Researcher: The target is a sporulation protein from Bacillales, possibly just one domain of it.

Its sequence is: MILRKSMALLGIGSARIDLILQKEAHRPGEVVYGYFSINGGSIEQKLKRIDCNLVLTDKAAGIEKVIDTKIILTSKLVNSEELYTLPFTFRIPASIGASTDEISYRFQTKLHFNEGVTSQDQDIIQIL

The starting minibinder, 86 residues long, is: QLSNKQVKKILKYLAKKYGFDYKKYQSPNYTVEEKGDELIIQAIVPNPDVEPEPEPEPENLITVTQTVVQKSPEFKKFLEKVKKEQ

This is the structural model for those sequences.
Amino acid sequence: MILRKSMALLGIGSARIDLILQKEAHRPGEVVYGYFSINGGSIEQKLKRIDCNLVLTDKAAGIEKVIDTKIILTSKLVNSEELYTLPFTFRIPASIGASTDEISYRFQTKLHFNEGVTSQDQDIIQIL
Amino acid sequence: QLSNKQVKKILKYLAKKYGFDYKKYQSPNYTVEEKGDELIIQAIVPNPDVEPEPEPEPENLITVTQTVVQKSPEFKKFLEKVKKEQ
């Protein structure tokens, strides 16, 4: 029991998150629809916060930027091995540039628990 | 309708409770929407991941941060207290 808690503090056996999108390609100003799928780990954990960042990577400039963020504050107790889903929407900025060979976009999702343990997911999207 | 001062007080409360850095989300402009059992706070904030540019003409994207919080009974009490303050 003490070993399990120590491993969870290091992220071992912790709950996981996936962002599931209805489609991969979107136009500027469009609303992205999907859901978070949260799979409980080996112990119960209290979900505190979900950060969802829209991240731009510009390979030519060698830069990476967060251009929009959605923060979801919650107090959901995620039981061991529980499957919990949460609806997701996100409006693509109307000013966003299209994806190119040099410009790519992704959602970076971070899951925060009361103990400070995090879980991450990355989901590439294409802007038309 | 909540004032800018009231919104800052709410964000400070939320930051303490949910463990995020309130100062990263300071903005001269907030919009607040109540949808059912949720409070939605939108702010235009400096991008926290923007690195200093070595050249003098950086084009910084404006980050719109949306904070969605479920209204617990405890938060509802706090929100009512803030709304009573002018």
């Amino acid at each position: 029991m003490i070993l399990r808690k120590s491993m969870a503090l290091l992220g071992i056996g912790s709950a996981r998150i996936d962002l599931i999108l209805q489609k991969e390609a979107h136009r500027p100003g469009e609303v992205v629809y999907g859901y978070f799928s949260i799979n409980g780990g080996s112990i119960e954990q209290k979900l505190k916060r979900i950060d969802c960042n829209l991240v731009l990577t510009d390979k030519a400039a060698g830069i990476e930027k967060v251009i929009d963020t959605k923060i979801i504050l919650t107090s959901k107790l995620v039981n061991s091995e529980e499957l919990y889903t949460l609806p997701f929407t996100f409006r693509i900025p109307a000013s966003i540039g299209a994806s190119t060979d040099e410009i790519s976009y992704r959602f970076q999702t971070k899951l925060h628990f009361n103990e400070g343990v995090t879980s991450q997911d990355q989901d590439i999207i294409q802007i038309l | 309708q909540l004032s800018n001062k009231q919104v800052k007080k709410i964000l400070k409360y939320l930051a303490k409770k949910y463990g995020f850095d309130y100062k990263k989300y300071q903005s001269p402009n907030y919009t607040v929407e109540e949808k059912g059992d949720e409070l939605i706070i939108q702010a235009i904030v400096p991008n926290p991941d923007v690195e200093p540019e070595p050249e003098p003409e950086p084009e910084n994207l404006i980050t719109v941060t949306q904070t969605v919080v479920q209204k617990s009974p405890e938060f509802k009490k706090f929100l009512e207290k803030v709304k009573k303050e002018q």

Where do they meet?

Modeller: Mainly along the target's strand from K65 to T74, with K48, R49 and the loop residue S75 nearby. All structures and outcomes here are computed predictions, with no binding measurements behind them.

The binder's third strand pairs with the target's through backbone hydrogen bonds from binder V64, Q66 and V68. Binder L14, Y18, F20, T67 and V69 gather around target L73, while binder Y25 and T65 lie against target I71. Each mutant is made from the baseline, the best design so far, and only improvements carry forward.

Researcher: Does V69G raise, lower or preserve binding to the target?

Modeller: It lowers predicted binding sharply. Binder V69, in the loop after the third strand, rests against target L73, and with glycine there is no reliable bound arrangement. Glycine removes a nonpolar side chain and loosens the backbone, either of which could explain the loss.

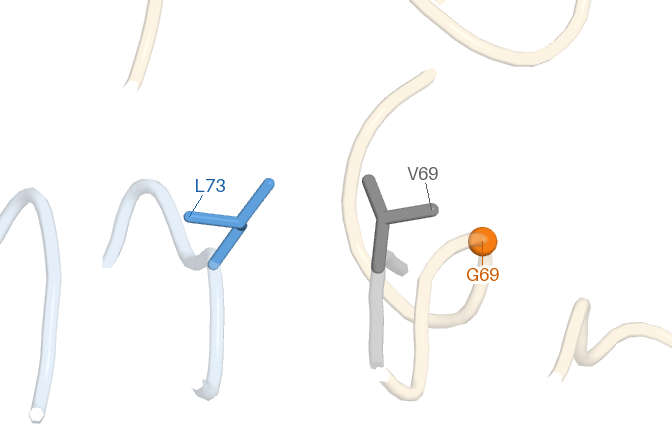
V69G beside target L73, with the old side chain gray, the new residue orange and the target blue. In every panel, a dashed line is a polar contact in that particular model; the description keeps to bonds found in a majority of the models.

Researcher: D49M would impair recognition of the target. True?

Modeller: Not true; predicted recognition stays about steady. The binder's loop aspartate has no lasting target contact, whereas methionine reaches target I67. That nonpolar pairing apparently adds too little to matter, so D49 stays.

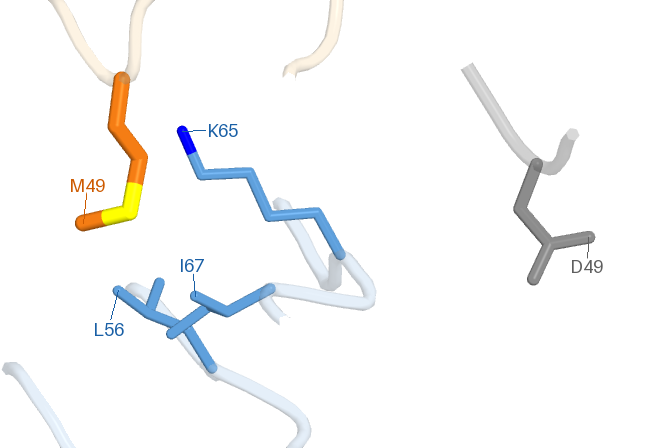
D49M with target L56, K65 and I67.

Researcher: Suppose someone swaps in Y25V/V68M. Is that an upgrade for binding?

Modeller: No, a large predicted downgrade. In the baseline, binder loop residue Y25 leans on target I71, and binder V68 pairs its backbone with target I71 and L73. The mutant cannot be placed with confidence. Losing the ring or replacing a strand-favoring valine could be responsible, but this pair cannot separate them.

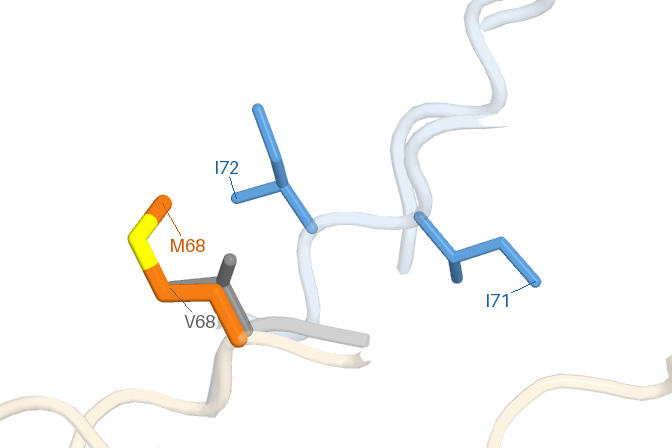
The V68M edit with target I71 and I72.

Researcher: Is binding raised, lowered or preserved by G19Q?

Modeller: Roughly preserved, in the prediction. Binder G19, in a loop, hydrogen-bonds through its backbone to target R49; glutamine only brushes target K48 and R49. Meanwhile, binder Q70 gains a backbone bond with target L73, perhaps offsetting the loss. The baseline keeps glycine.

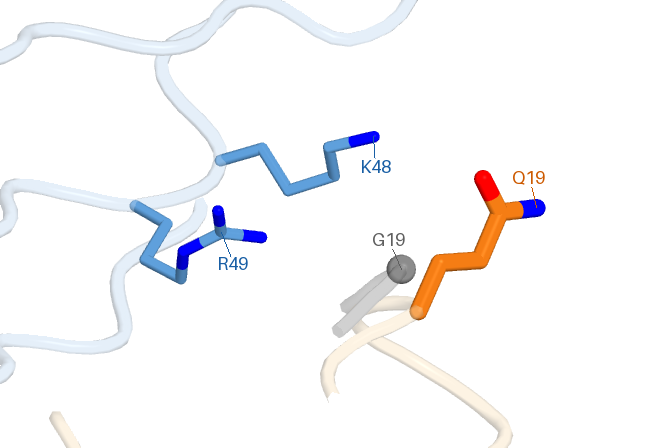
G19Q with target K48 and R49.

Researcher: Is it true that L61V would impair recognition?

Modeller: No, modelled recognition holds about level. Binder L61, in the third strand, only grazes target K65, and the shorter valine has no stable contact. There seems to be little to lose here.

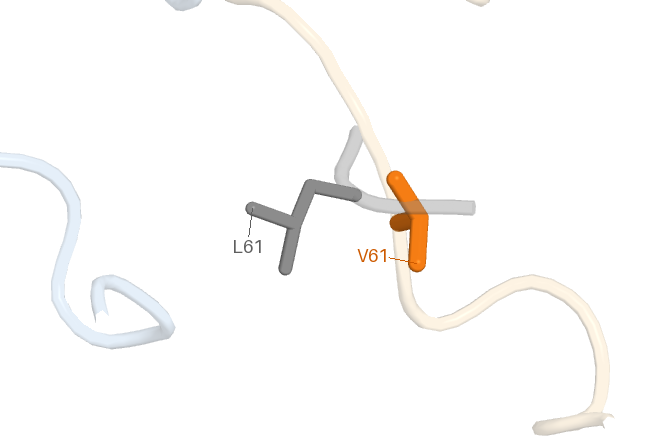
L61V, with no target residue near enough to draw.

Researcher: Would swapping in T63I be an upgrade?

Modeller: No, the prediction is more of a wash. Threonine and isoleucine both branch near the backbone, which suits the binder's third strand, and both only skim target I67 and D68. The starting design remains the baseline.

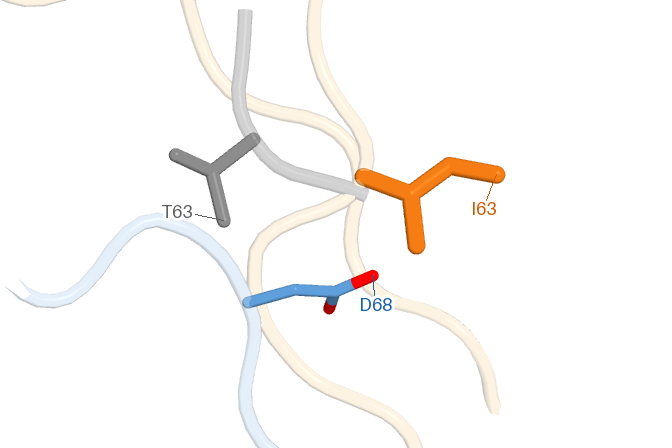
T63I with target D68.

Researcher: Tell me whether T67M raises, lowers or preserves binding.

Modeller: It raises predicted binding greatly and becomes the baseline. On the binder's third strand, threonine touches target L73, while methionine covers both I71 and L73. A longer, nonpolar side chain plausibly buries that greasy patch better. Binder Q70 also gains a backbone bond with target L73, though that bond appears with G19Q without a net benefit.

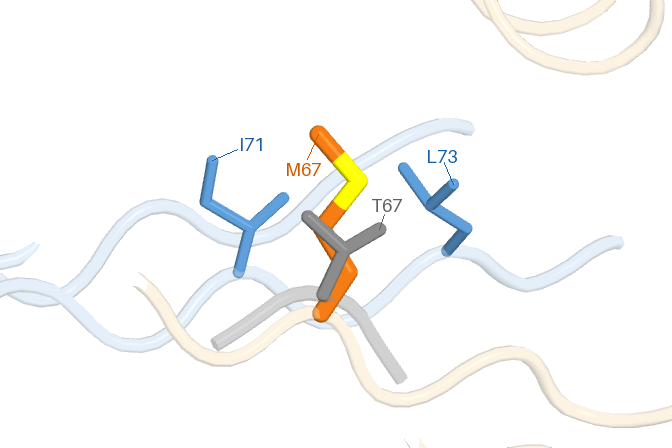
T67M with target I71 and L73.

Researcher: L14V would impair recognition. True?

Modeller: True, recognition is predicted to suffer. From the binder's first helix, leucine reaches target L73. Valine keeps no steady contact, and the binder sits differently. Both are nonpolar, so reach may be what matters, along with valine's poorer fit in helices.

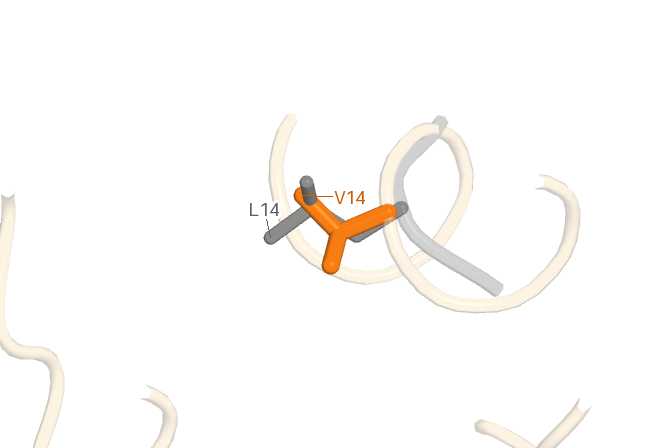
L14V, with no target residue close enough to show.

Researcher: Suppose Y25N goes in. Is that an upgrade?

Modeller: No, a computed downgrade. The binder's tyrosine lies against target I71, a contact the small, polar asparagine loses. The binder shifts, its V64 loses hydrogen bonds to target D68 and T69, and its T65 comes off target T69. The ring may therefore help hold the paired strands in place.

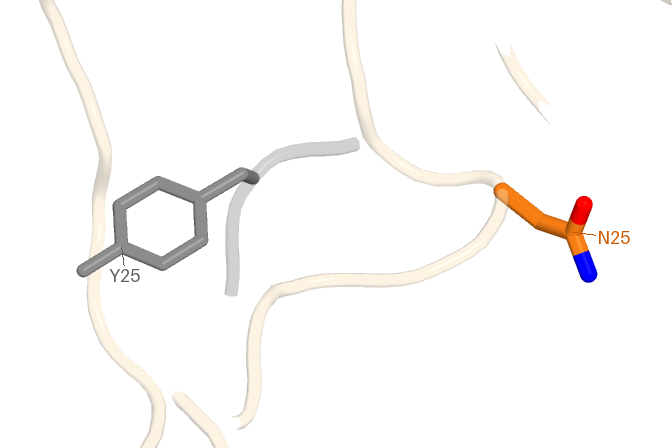
Y25N, with no target residue within drawing range.

Researcher: Does F20Q raise binding, lower it or preserve it?

Modeller: It lowers modelled binding. Binder F20, in a loop, contacts target R49 and L73, and glutamine keeps only R49. Binder Y18 and G19 also lose their backbone bonds to R49, although binder Q70 picks up target I72. The ring probably both covers the nonpolar patch and positions the neighboring backbone.

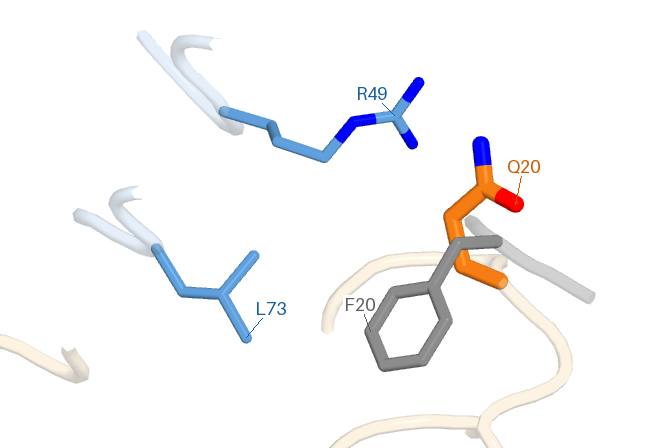
F20Q with target R49 and L73.

Researcher: Would it be true to say L14Y impairs recognition?

Modeller: Yes, that is the prediction. The binder's helix residue gives up target L73 to lie against and hydrogen-bond with target S75, in a different overall arrangement. The new bonds apparently do not compensate. With valine also faring worse, leucine's size and shape seem to suit this spot.

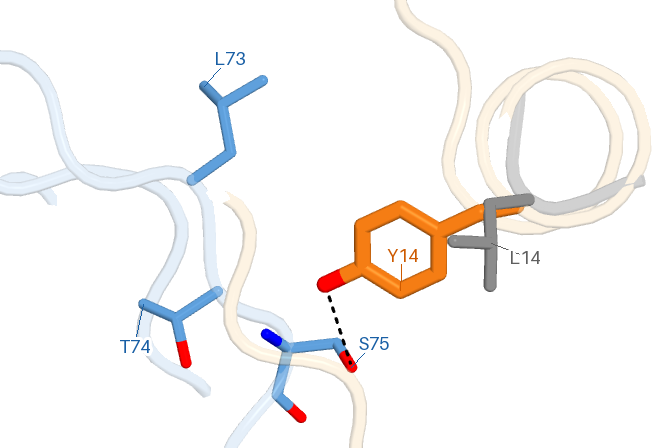
L14Y with target L73, T74 and S75.

Researcher: Suppose someone introduces Y18L/V68A. An upgrade?

Modeller: No, a steep predicted downgrade. Binder Y18, in the first helix, touches target K48, L73 and T74 and bonds through its backbone to R49, while binder V68 pairs with the target strand. The mutant has no trustworthy placement. Leucine offers less surface and alanine favors strands less, but neither edit can be blamed alone.

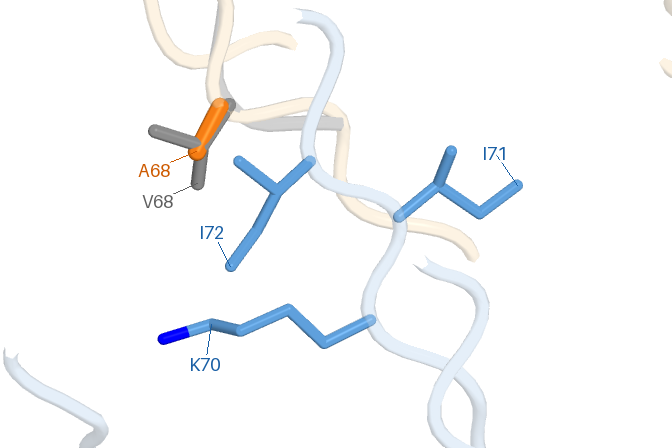
The V68A edit with target K70, I71 and I72.

Researcher: Does F20W/Q66L raise, lower or preserve binding?

Modeller: It lowers expected binding severely. At binder position 20, tryptophan keeps target L73 but loses R49. At strand position 66, glutamine's backbone pairing with target T69 and I71 and its bond to K70 give way to leucine resting on L73. The binder docks differently, and either edit, or both, might cause that.

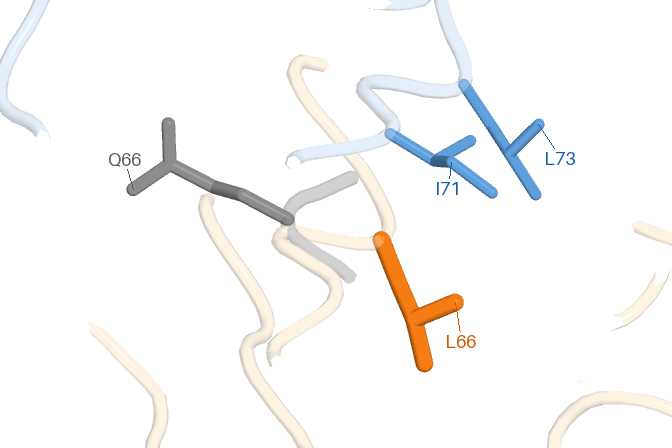
The Q66L edit with target I71 and L73.

Researcher: V64I would impair recognition. True?

Modeller: Not true; computed recognition hardly moves. Either residue in the binder's strand hydrogen-bonds to target D68 and T69. Those bonds use the binder's backbone, which is probably why a slightly larger side chain matters little. The baseline still carries only T67M.

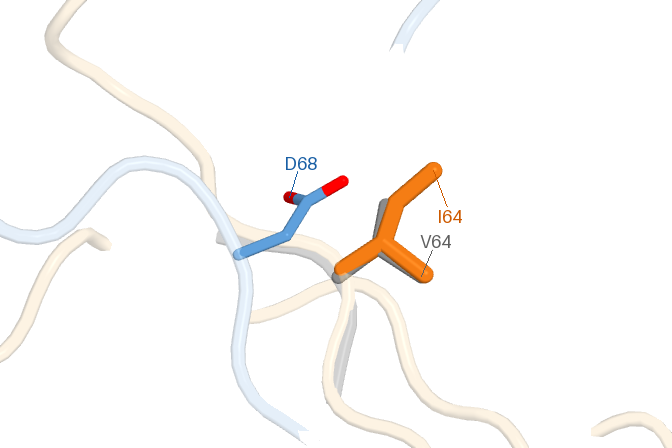
V64I with target D68.

Researcher: Would K17A/M67I be an upgrade for binding?

Modeller: Yes, a predicted upgrade, and both edits join the baseline. In the binder's first helix, K17 brushes target K48 and S75, and alanine brushes only K48. Binder I67 covers target I71 and L73 as methionine does, so the contacts don't explain the gain. Isoleucine may steady the strand, or removing lysine may ease repulsion from target K48; neither effect is isolated.

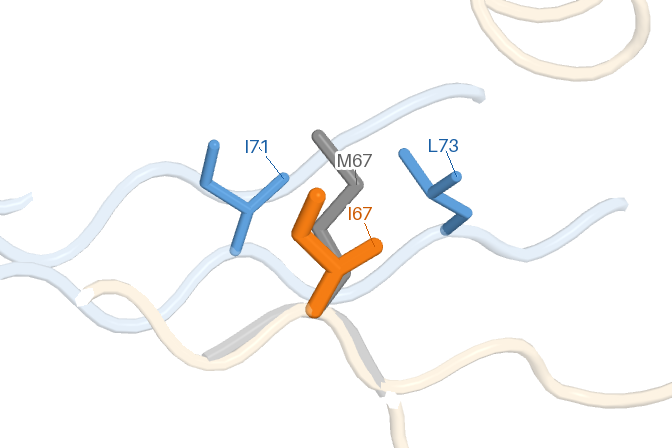
The M67I edit with target I71 and L73.

Researcher: Is binding raised, lowered or preserved with I67T/Q70F?

Modeller: Lowered a great deal, as modelled. Binder residue 67 stops covering target I71 and L73, instead pairing its backbone with T69 and I71 and touching K70. Binder loop residue Q70 bonds to target L73 and T74, whereas phenylalanine merely grazes L73.

The strand appears to slip. Binder L14, Y18 and F20 lose their respective contacts with target L73, T74 and R49. Binder F20 gains target I71, and binder E38 and D49 form salt bridges with target K70 and K65, evidently without making up the loss. The two edits' shares are unresolved.

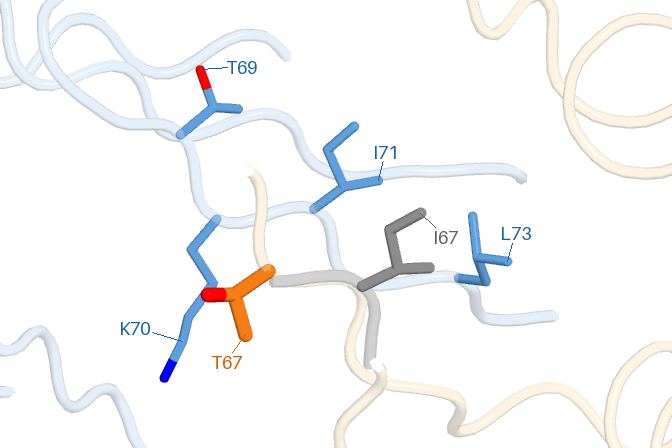
The I67T edit with target T69, K70, I71 and L73.

Researcher: Is it true that N60D would impair recognition?

Modeller: No, it is expected to stay about the same. The binder's loop asparagine scarcely meets target K65, while aspartate forms a salt bridge with it. Competition from water may leave that charge pair worth little. N60 stays.

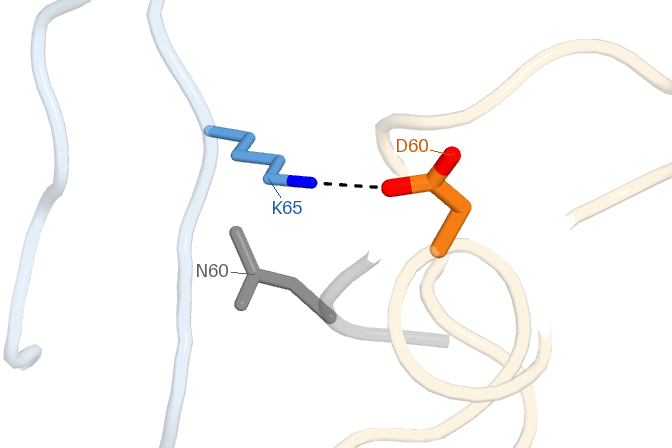
N60D with target K65.

Researcher: Suppose E59Q is swapped in. Is that an upgrade?

Modeller: No, a predicted wash. The binder's loop glutamate has no persistent target contact, and neutral glutamine just skims target S95. This position looks peripheral, and the baseline is unchanged.

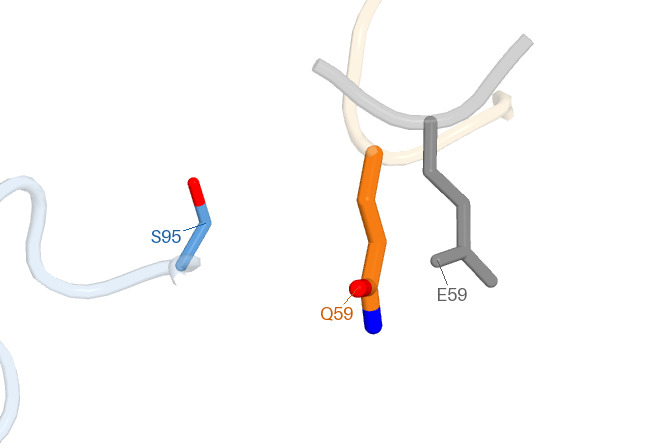
E59Q with target S95.

Researcher: Does Q66I raise, lower or preserve binding?

Modeller: It raises predicted binding and is kept. Binder Q66 pairs its backbone with target T69 and I71 and bonds to K70; isoleucine instead presses against target I71 and L73.

The strand pairing moves along by one residue. Binder T63 takes over V64's bonds to target D68 and T69, and binder T65 trades packing against T69 for the backbone pairing Q66 had. Binder I62 also meets target I67, and binder D49 bonds to the backbone of target V66. A strand-favoring, nonpolar residue over the patch plausibly stabilizes this alignment. Leucine here also reaches L73 yet fares far worse, but it comes with F20W on an earlier baseline, so the two are not directly comparable.

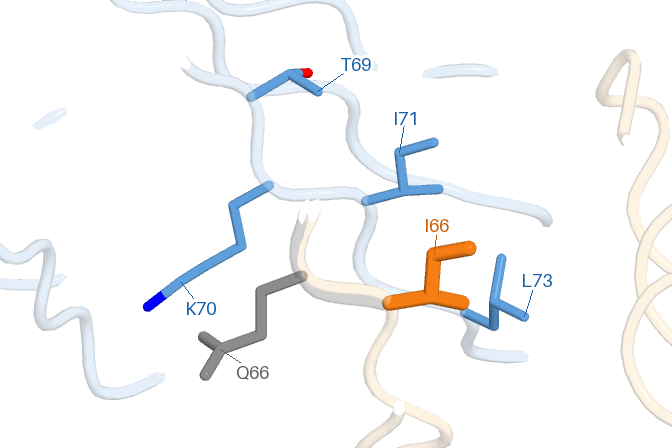
Q66I with target T69, K70, I71 and L73.

Researcher: Which design is best overall?

Modeller: The one carrying K17A/Q66I/T67I relative to the start. Its predicted binding is far better than the starting design's, and its interface is modelled with confidence.

Its sequence is: QLSNKQVKKILKYLAKAYGFDYKKYQSPNYTVEEKGDELIIQAIVPNPDVEPEPEPEPENLITVTIIVVQKSPEFKKFLEKVKKEQ

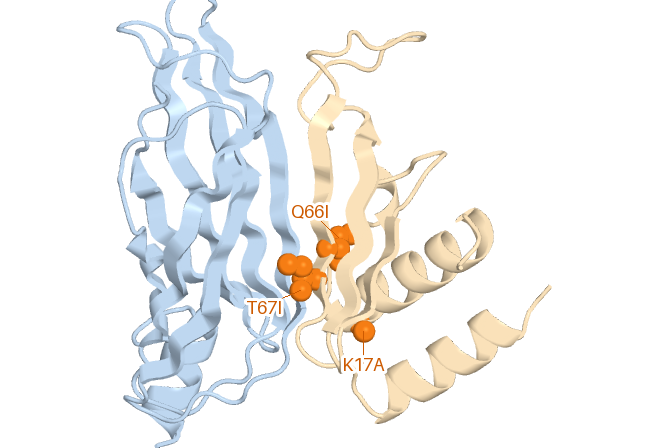
The whole final complex, with the target pale blue, the binder pale orange and side chains that differ from the start as orange spheres.

Researcher: What does this target want from a binder?

Modeller: The predictions favor a strand paired along target D68 to L73, with nonpolar cover over target I71 and L73. In the final binder, T63, T65, I67 and V69 supply the backbone bonds. Strand-favoring, nonpolar side chains suit binder positions 66 and 67, with I66 on the patch and I67 against target K70. Around them, the predictions favor leucine at binder position 14, phenylalanine at 20, tyrosine at 25 and valine at 69. Binder Y18 and V68 look worth keeping too, though that evidence comes from paired edits.

They disfavor polar replacements for the rings at 20 and 25, a shorter or bulkier residue at 14, and glycine at 69. An added peripheral contact, even a salt bridge, brings little predicted benefit.